Interviewer: The target is a putative pterin-4-alpha-carbinolamine dehydratase from the Patescibacteria group: MKIHLTDKKCVACEGGIPPLTPDEIAVFQPQVSEWIVSKDGLSISRELTFKDFKEAVSFLNEVANVAEEEGHHPDINLHAFRKVSITLSTHAISGLSENDFIVAAKIDQLV

The starting nanobody, numbered sequentially along its chain, is: EVKLVESGGGLVQPGGSLRLSCAASGSGKILYVMGWYRQTPGKQRDLVADILRDGTTNYGDSVKGRFTISRDNTKNTVYLQMNSLKPEDTAVYYCYGYSHASAPYWGQGTQVTVSS

The two are predicted to dock like this:
Amino acid sequence: MKIHLTDKKCVACEGGIPPLTPDEIAVFQPQVSEWIVSKDGLSISRELTFKDFKEAVSFLNEVANVAEEEGHHPDINLHAFRKVSITLSTHAISGLSENDFIVAAKIDQLV
Amino acid sequence: EVKLVESGGGLVQPGGSLRLSCAASGSGKILYVMGWYRQTPGKQRDLVADILRDGTTNYGDSVKGRFTISRDNTKNTVYLQMNSLKPEDTAVYYCYGYSHASAPYWGQGTQVTVSS
Repeated sequence: MKIHLTDKKCVACEGGIPPLTPDEIAVFQPQVSEWIVSKDGLSISRELTFKDFKEAVSFLNEVANVAEEEGHHPDINLHAFRKVSITLSTHAISGLSENDFIVAAKIDQLV
Repeated sequence: EVKLVESGGGLVQPGGSLRLSCAASGSGKILYVMGWYRQTPGKQRDLVADILRDGTTNYGDSVKGRFTISRDNTKNTVYLQMNSLKPEDTAVYYCYGYSHASAPYWGQGTQVTVSS
């Protein structure tokens, strides 16, 4: 039975637990298939291109709202005036948690 | 694939009111823009109103002050409150919407007829 990531809520992630394994990541990745898992398996990222600078900034403000609601924040890069790179990881465990995938899925709703 | 389903059209007397709604389903995405165009036979579709995901609205000149657009992002639904209706508001009203990465989606239309 599949559980939709967008129906979930981020929970605080304390240090001392291991990051997601490759097998666990493989369970979530199909729901966020546009996101690229880093070579070391410690982050996920997505690059987006918008019509113009104003649409890119509008999108980022909506991403900020998701991040604040979930209490889990991505790294964001706006460059070339309309290109946005978003990277998710969980610093407390130096790797990926379910929270990274929850936020990624909710960001995908805004694209 | 996004499917748009309109409701709320019908026959109403001049000066009356109608409320249209349009729900988007099918993709799990919250559309960036939702709104309505209207069309009378033999003419191009004219913008009635649209609303961005952040609540920013845009109205056609002929409906300003009489129509109010709103949306509920949790239901991916847009609403058009039409007050002080006039015979010239008679048209087929088409819901439309789009995301950052898509061409517009269109509903099948709902007839609004303002007549005594």

Designer: All structures and outcomes here are computed, and none rests on a binding measurement.

Interviewer: The first step swaps K29D in the nanobody's CDR1 and S99I in CDR3. The start has no reliable pose, so neither old residue has known contacts. What is the expected effect?

Designer: It is expected to diminish binding. The variant has no dependable pose either, so contacts offer no explanation.

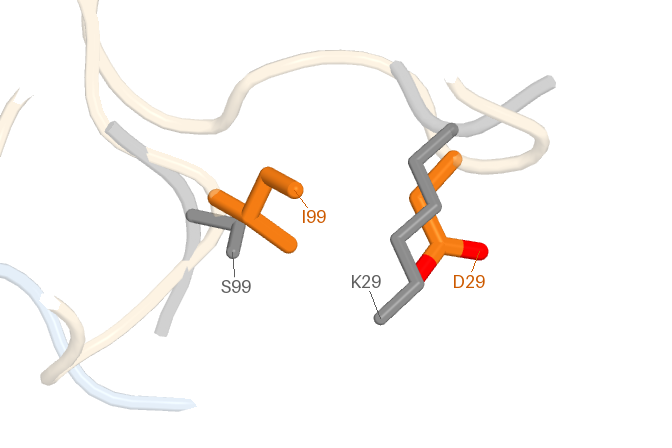
K29D and S99I are overlaid with no target residue nearby; close-ups show old side chains in gray, new ones in orange and target residues in blue. Only one of the repeated predictions is pictured each time, with dashes for its possible hydrogen bonds; some don't hold up in repeat predictions, and the text doesn't count them.

Interviewer: Would R53Q with D54T, removing two CDR2 charges with no known partners, make a stronger or weaker candidate?

Designer: Weaker, the predictions suggest. The nanobody still finds no definite place on the target.

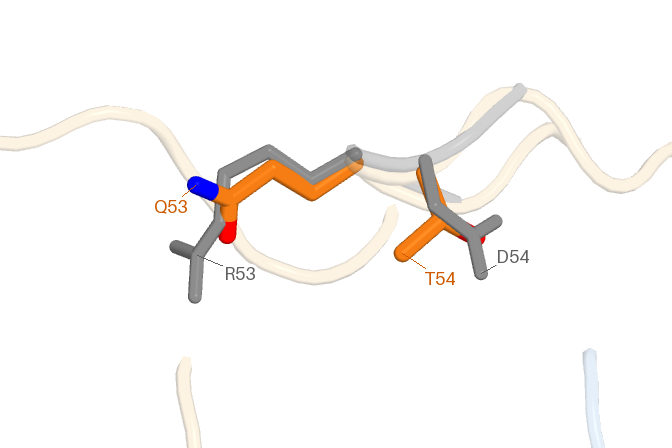
R53Q and D54T are overlaid, with no target residue in range.

Interviewer: How does Y32M in CDR1 with R53I compare with the baseline, where neither position has an assigned contact?

Designer: It probably underperforms. These hydrophobic replacements leave the modelled pose unresolved.

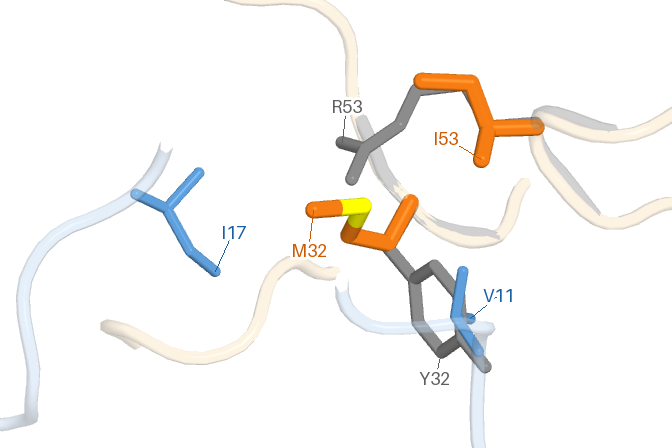
Y32M and R53I are overlaid near target V11 and I17.

Interviewer: Is binding lost with R53E and S99P, again at positions without established contacts?

Designer: Yes, predicted binding declines. One swap reverses a charge and the other restricts the backbone, but without a pose I can't blame either.

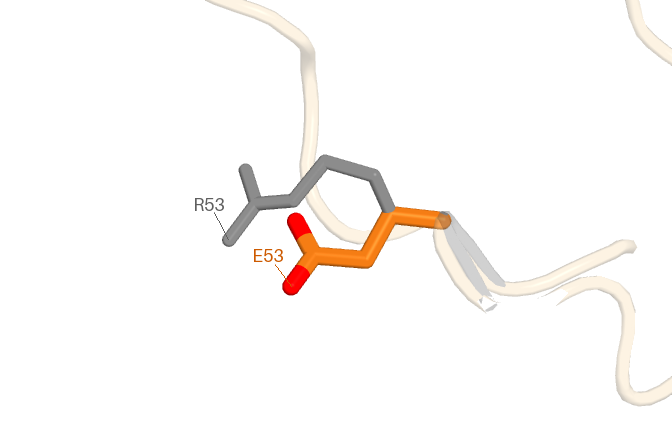
R53E is overlaid, with no target residue nearby.

Interviewer: Does R53P with S99T, at those same positions, gain or lose affinity?

Designer: It is predicted to lose affinity, again with no trustworthy pose. The starting sequence remains the baseline.

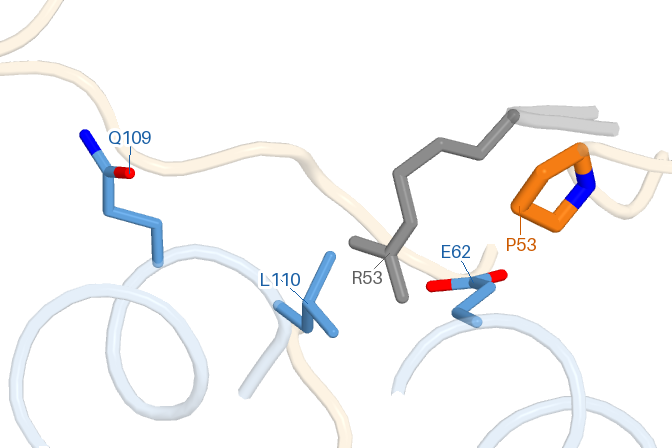
R53P appears with target E62, Q109 and L110.

Interviewer: Next come G28K in CDR1 and H100F in CDR3, neither with known contacts beforehand. What effect do you expect?

Designer: They are expected to enhance binding, and a clear pose emerges. Binder F100 nestles against target F50, E55, F59 and V111. Binder K28 forms a salt bridge with target D7, rests on H4 and makes a backbone hydrogen bond with Q109. A phenyl ring suits that largely hydrophobic patch and lysine complements the aspartate, so either or both may help. This becomes the baseline.

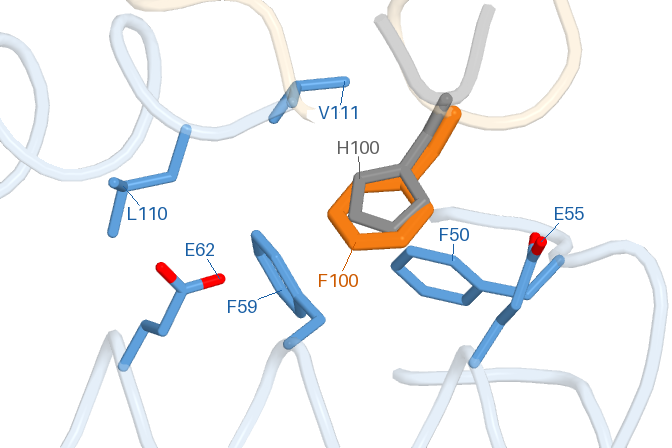
H100F appears with target F50, E55, F59, L110 and V111.

Interviewer: Binder I30 lies against target Q109, their backbones hydrogen-bonded, and F100 occupies that patch. Is I30L with F100K a stronger or weaker candidate?

Designer: Much weaker in the predictions, and the pose dissolves. Putting a charge among hydrophobic side chains is a plausible cause, though I30L may contribute.

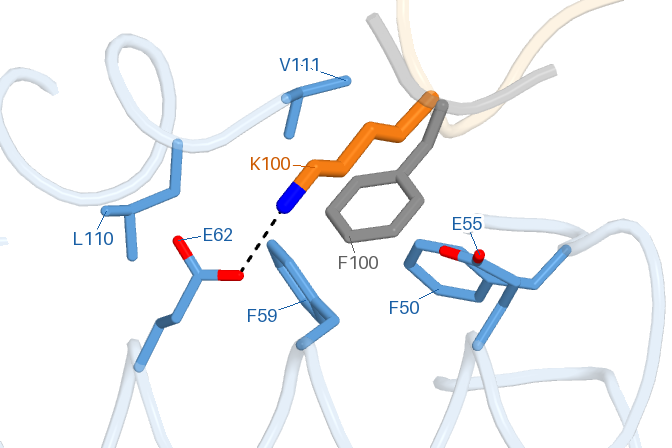
F100K appears with target F50, E55, F59 and V111.

Interviewer: P104 in CDR3 makes no consistent contact with the target. How does P104G alone compare with the baseline?

Designer: It probably underperforms by a wide margin, with no reliable pose left. Lost contacts can't explain that. Perhaps glycine loosens a loop that, in this sequence, depends on proline for its shape.

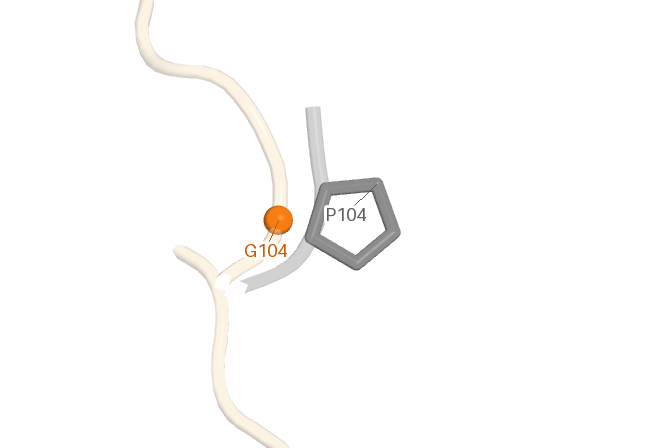
P104G is overlaid on the earlier pose, with no target residue in range.

Interviewer: Binder K29 grazes target D108 and Q109, while F100 sits on the hydrophobic patch. Is binding lost with K29E and F100L?

Designer: Yes, predicted binding falls sharply and the pose disappears. Glutamate might be repelled by target D108, and leucine might cover the patch less well than a ring. The pair doesn't separate those ideas.

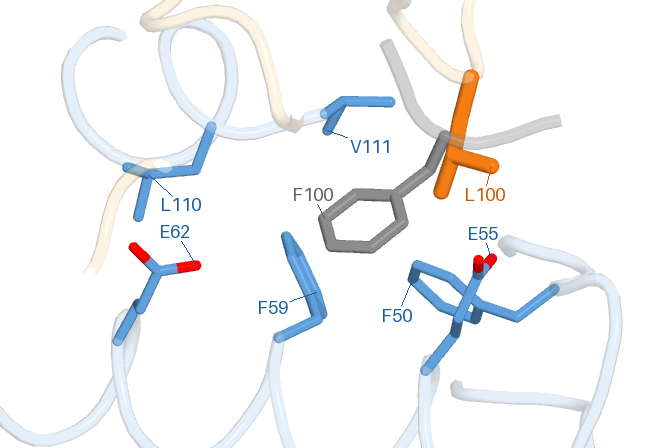
F100L is overlaid on the earlier pose beside target F50, F59 and V111.

Interviewer: Binder Y32 only brushes target E55, S58 and E62. Does Y32F gain or lose affinity when combined with F100W on the patch?

Designer: Neither; predicted affinity is about unchanged, but the pose shifts. Binder W100 moves onto target L48 and V111, while binder F32 settles on F50, E55, S58 and F59, taking over much of the patch. Binder K29, L52 and D54 gain contacts, but K28 and I30 lose their hydrogen bonds to target Q109. The gains and losses seem to cancel, and the baseline stays.

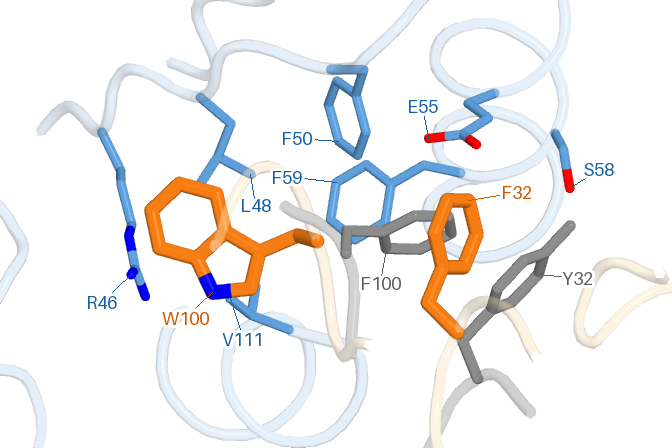
Y32F and F100W appear with target L48, F50, E55, S58, F59 and V111.

Interviewer: Y98 in CDR3 makes only glancing contact with target E55. What should Y98R do?

Designer: It is expected to enhance binding. Binder R98 forms a salt bridge with E55, so a long, positive side chain appears to suit this acidic spot on the helix. Elsewhere, binder K29 hydrogen-bonds to the backbone of target V111, and binder I30 and Y32 lean on L110 and E55, respectively, while K28 and R53 give up some contacts. This lone swap earns the credit and is carried forward.

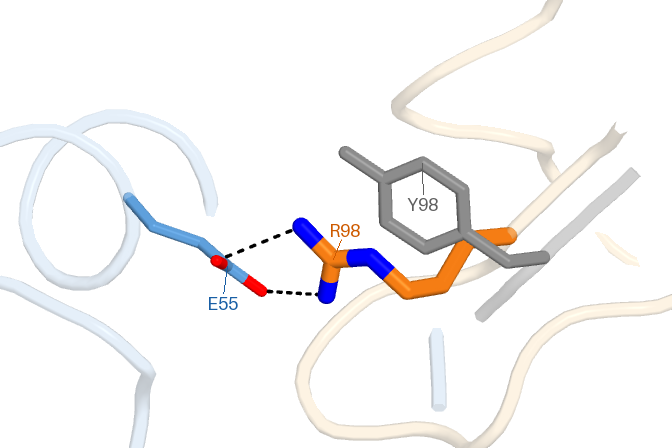
Y98R appears with target E55.

Interviewer: Would K29T with R98G, replacing the residues that bond to target V111 and E55, be stronger or weaker?

Designer: Far weaker, by prediction, with no settled pose. Glycine cannot make the salt bridge, and threonine is probably too short to reach the V111 backbone. Either loss could matter.

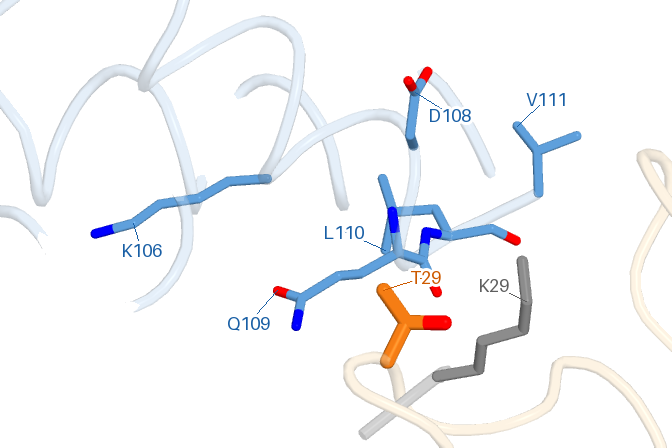
K29T is overlaid on the earlier pose beside target D108, Q109, L110 and V111.

Interviewer: Binder I30 pairs its backbone with target Q109 and touches L110, and binder S99 rests on V111. How do I30T and S99G compare with the baseline?

Designer: They probably outperform it, and both are kept. Binder T30 preserves both interactions, while G99 just skims target E55 and L110. In CDR2, D54 gains a salt bridge and T56 a hydrogen bond, both to target K54. Smaller side chains may let the loops seat better, though I can't say which swap is responsible.

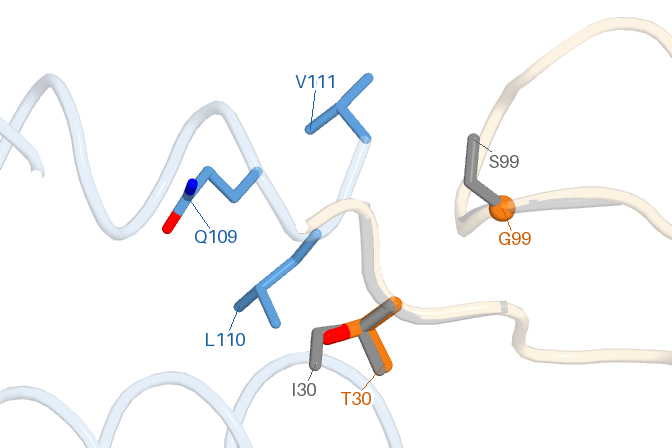
I30T and S99G appear with target Q109, L110 and V111.

Interviewer: Neither L31 in CDR1 nor P104 contacts the target consistently. Is binding lost with L31F and P104G?

Designer: No, the predictions show a gain, giving a new baseline. Both positions stay off the target, but binder S102 now rests against target V111, which hints at a change in loop shape. P104G alone was very damaging in the earlier sequence, so its effect seems to depend on L31F or the swaps adopted since.

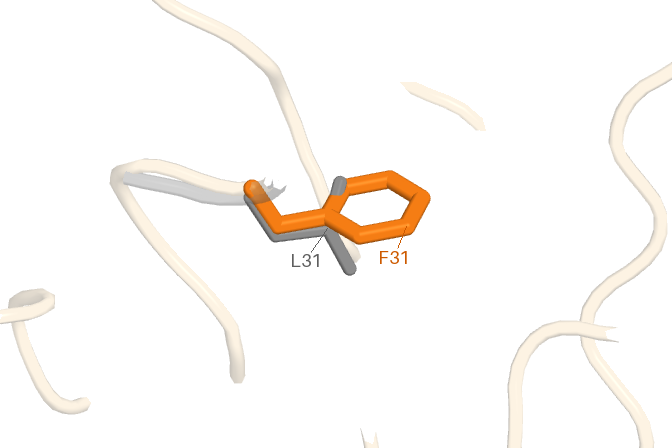
L31F appears with no target residue close by.

Interviewer: In CDR2, D54 has its salt bridge to target K54, and T57 has no regular partner. Does D54S with T57P gain or lose affinity?

Designer: Neither; computed affinity is roughly level, so the baseline stands. The bridge goes, and neither new residue engages the target. That charge pair looks dispensable, unless proline compensates for it.

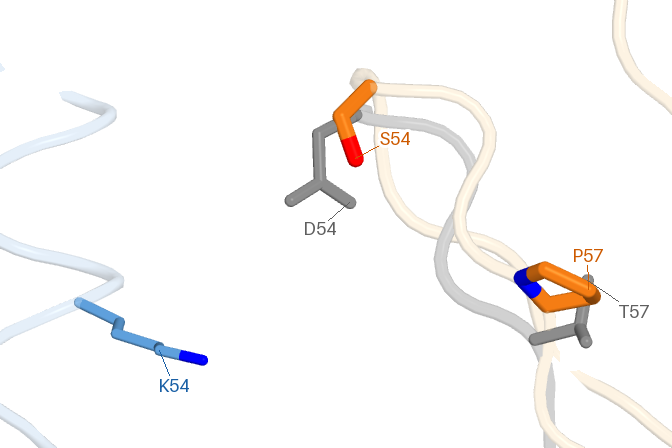
D54S and T57P appear with target K54.

Interviewer: Binder T30 holds target Q109 and L110, and binder R53 lies against target E62 in a salt bridge. What do you expect from T30Q with R53S?

Designer: They are expected to diminish binding. Binder Q30 keeps the same contacts, whereas S53 has no lasting ones. Losing the E62 bridge is the likelier cause, although the swaps come together.

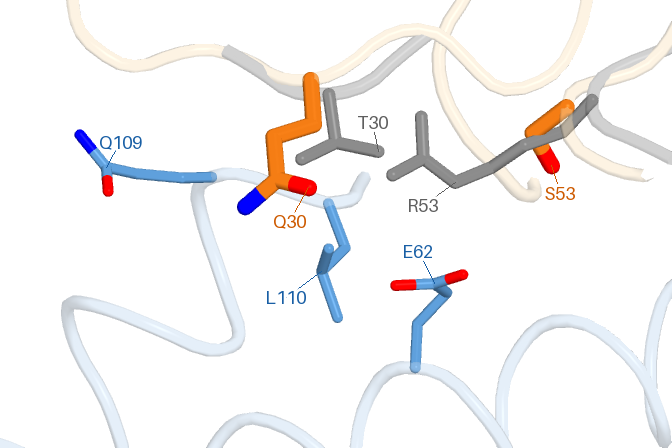
T30Q and R53S appear with target E62, Q109 and L110.

Interviewer: T30I and G99S restore two starting residues, where T30 has those same partners and G99 skims target E55, L110 and V111. Stronger or weaker?

Designer: Weaker, it seems from the models. Binder I30 still touches target L110 but lacks the backbone bond to Q109, and S99 remains marginal. Binder S102 leaves target V111, and binder R98 comes near the like charge of target K51. Isoleucine made that backbone bond earlier, so I suspect altered loop seating more than its side chain alone.

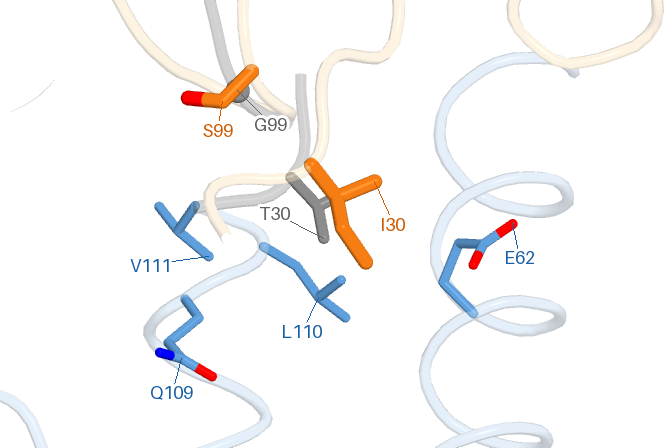
T30I and G99S appear with target E62, Q109, L110 and V111.

Interviewer: Binder F100 now spans target F50, E55, S58, F59, E62 and L110, with a backbone bond to L110, and binder S102 touches V111. How does F100A with S102R compare?

Designer: It probably underperforms the baseline badly, and the pose moves. Binder A100 reaches only target F59 and V111, bonding to the latter's backbone, and R102 hardly meets V111. Binder K29 and Y32 find new hydrogen bonds, but K29 lets go of target V111, and T30 of Q109 and L110. A methyl group presumably can't fill the ring's space, though the bulky arginine may also interfere.

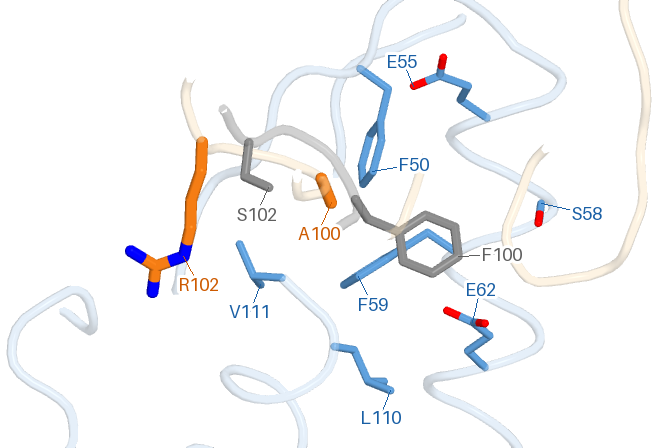
F100A and S102R appear with target F50, E55, F59, L110 and V111.

Interviewer: N58 in CDR2 has no persistent target contact. Is binding lost with N58T?

Designer: No, predicted binding is preserved. Threonine stays off the target too, which probably explains the tie, and the swap isn't kept.

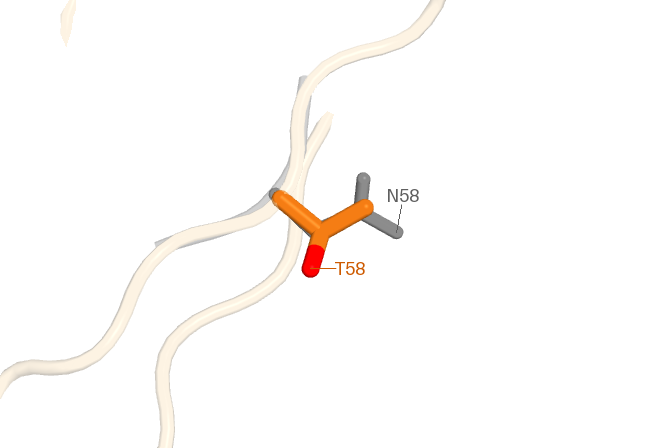
N58T appears with no target residue in range.

Interviewer: Which design comes out best overall?

Designer: The one carrying G28K, I30T, L31F, Y98R, S99G, H100F and P104G. It has a well-defined modelled interface and is predicted to bind far better than the start: EVKLVESGGGLVQPGGSLRLSCAASGSKKTFYVMGWYRQTPGKQRDLVADILRDGTTNYGDSVKGRFTISRDNTKNTVYLQMNSLKPEDTAVYYCYGRGFASAGYWGQGTQVTVSS

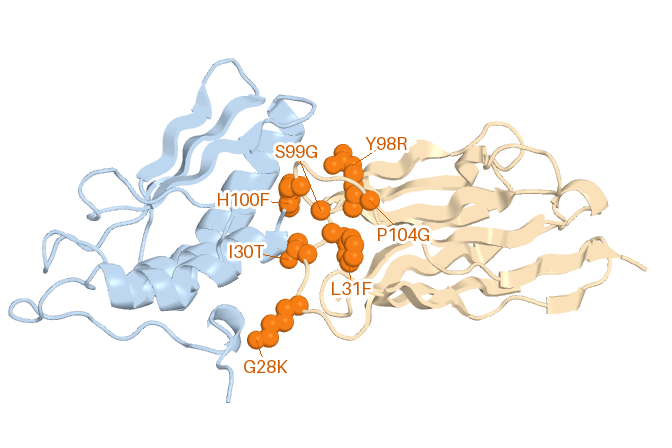
The final complex shows the target in pale blue, the binder in pale orange and the changed side chains as orange spheres.

Interviewer: What does this target want from a binder?

Designer: The predictions favor an aromatic ring on the patch around target F50, F59 and L110, supplied by binder F100 and flanked by Y32, A101 and S102. Around it they favor positive side chains meeting the target's acids: binder K28 with D7, R53 with E62 and R98 with E55, the last having the most direct support.

They also favor hydrogen bonds to the backbone at the end of the target chain, from binder K29 to V111, T30 to Q109 and F100 to L110. Threonine at binder position 30 and glycine at 99 do well together, while positions 54 and 58 look tolerant.

The things to avoid, judging mostly from paired swaps, are a charged or non-aromatic residue at binder position 100 and loss of the positive charges at 29, 53 and 98. Even residues off the interface need care, since the predicted effect of glycine at 104 appears to depend on the rest of the nanobody.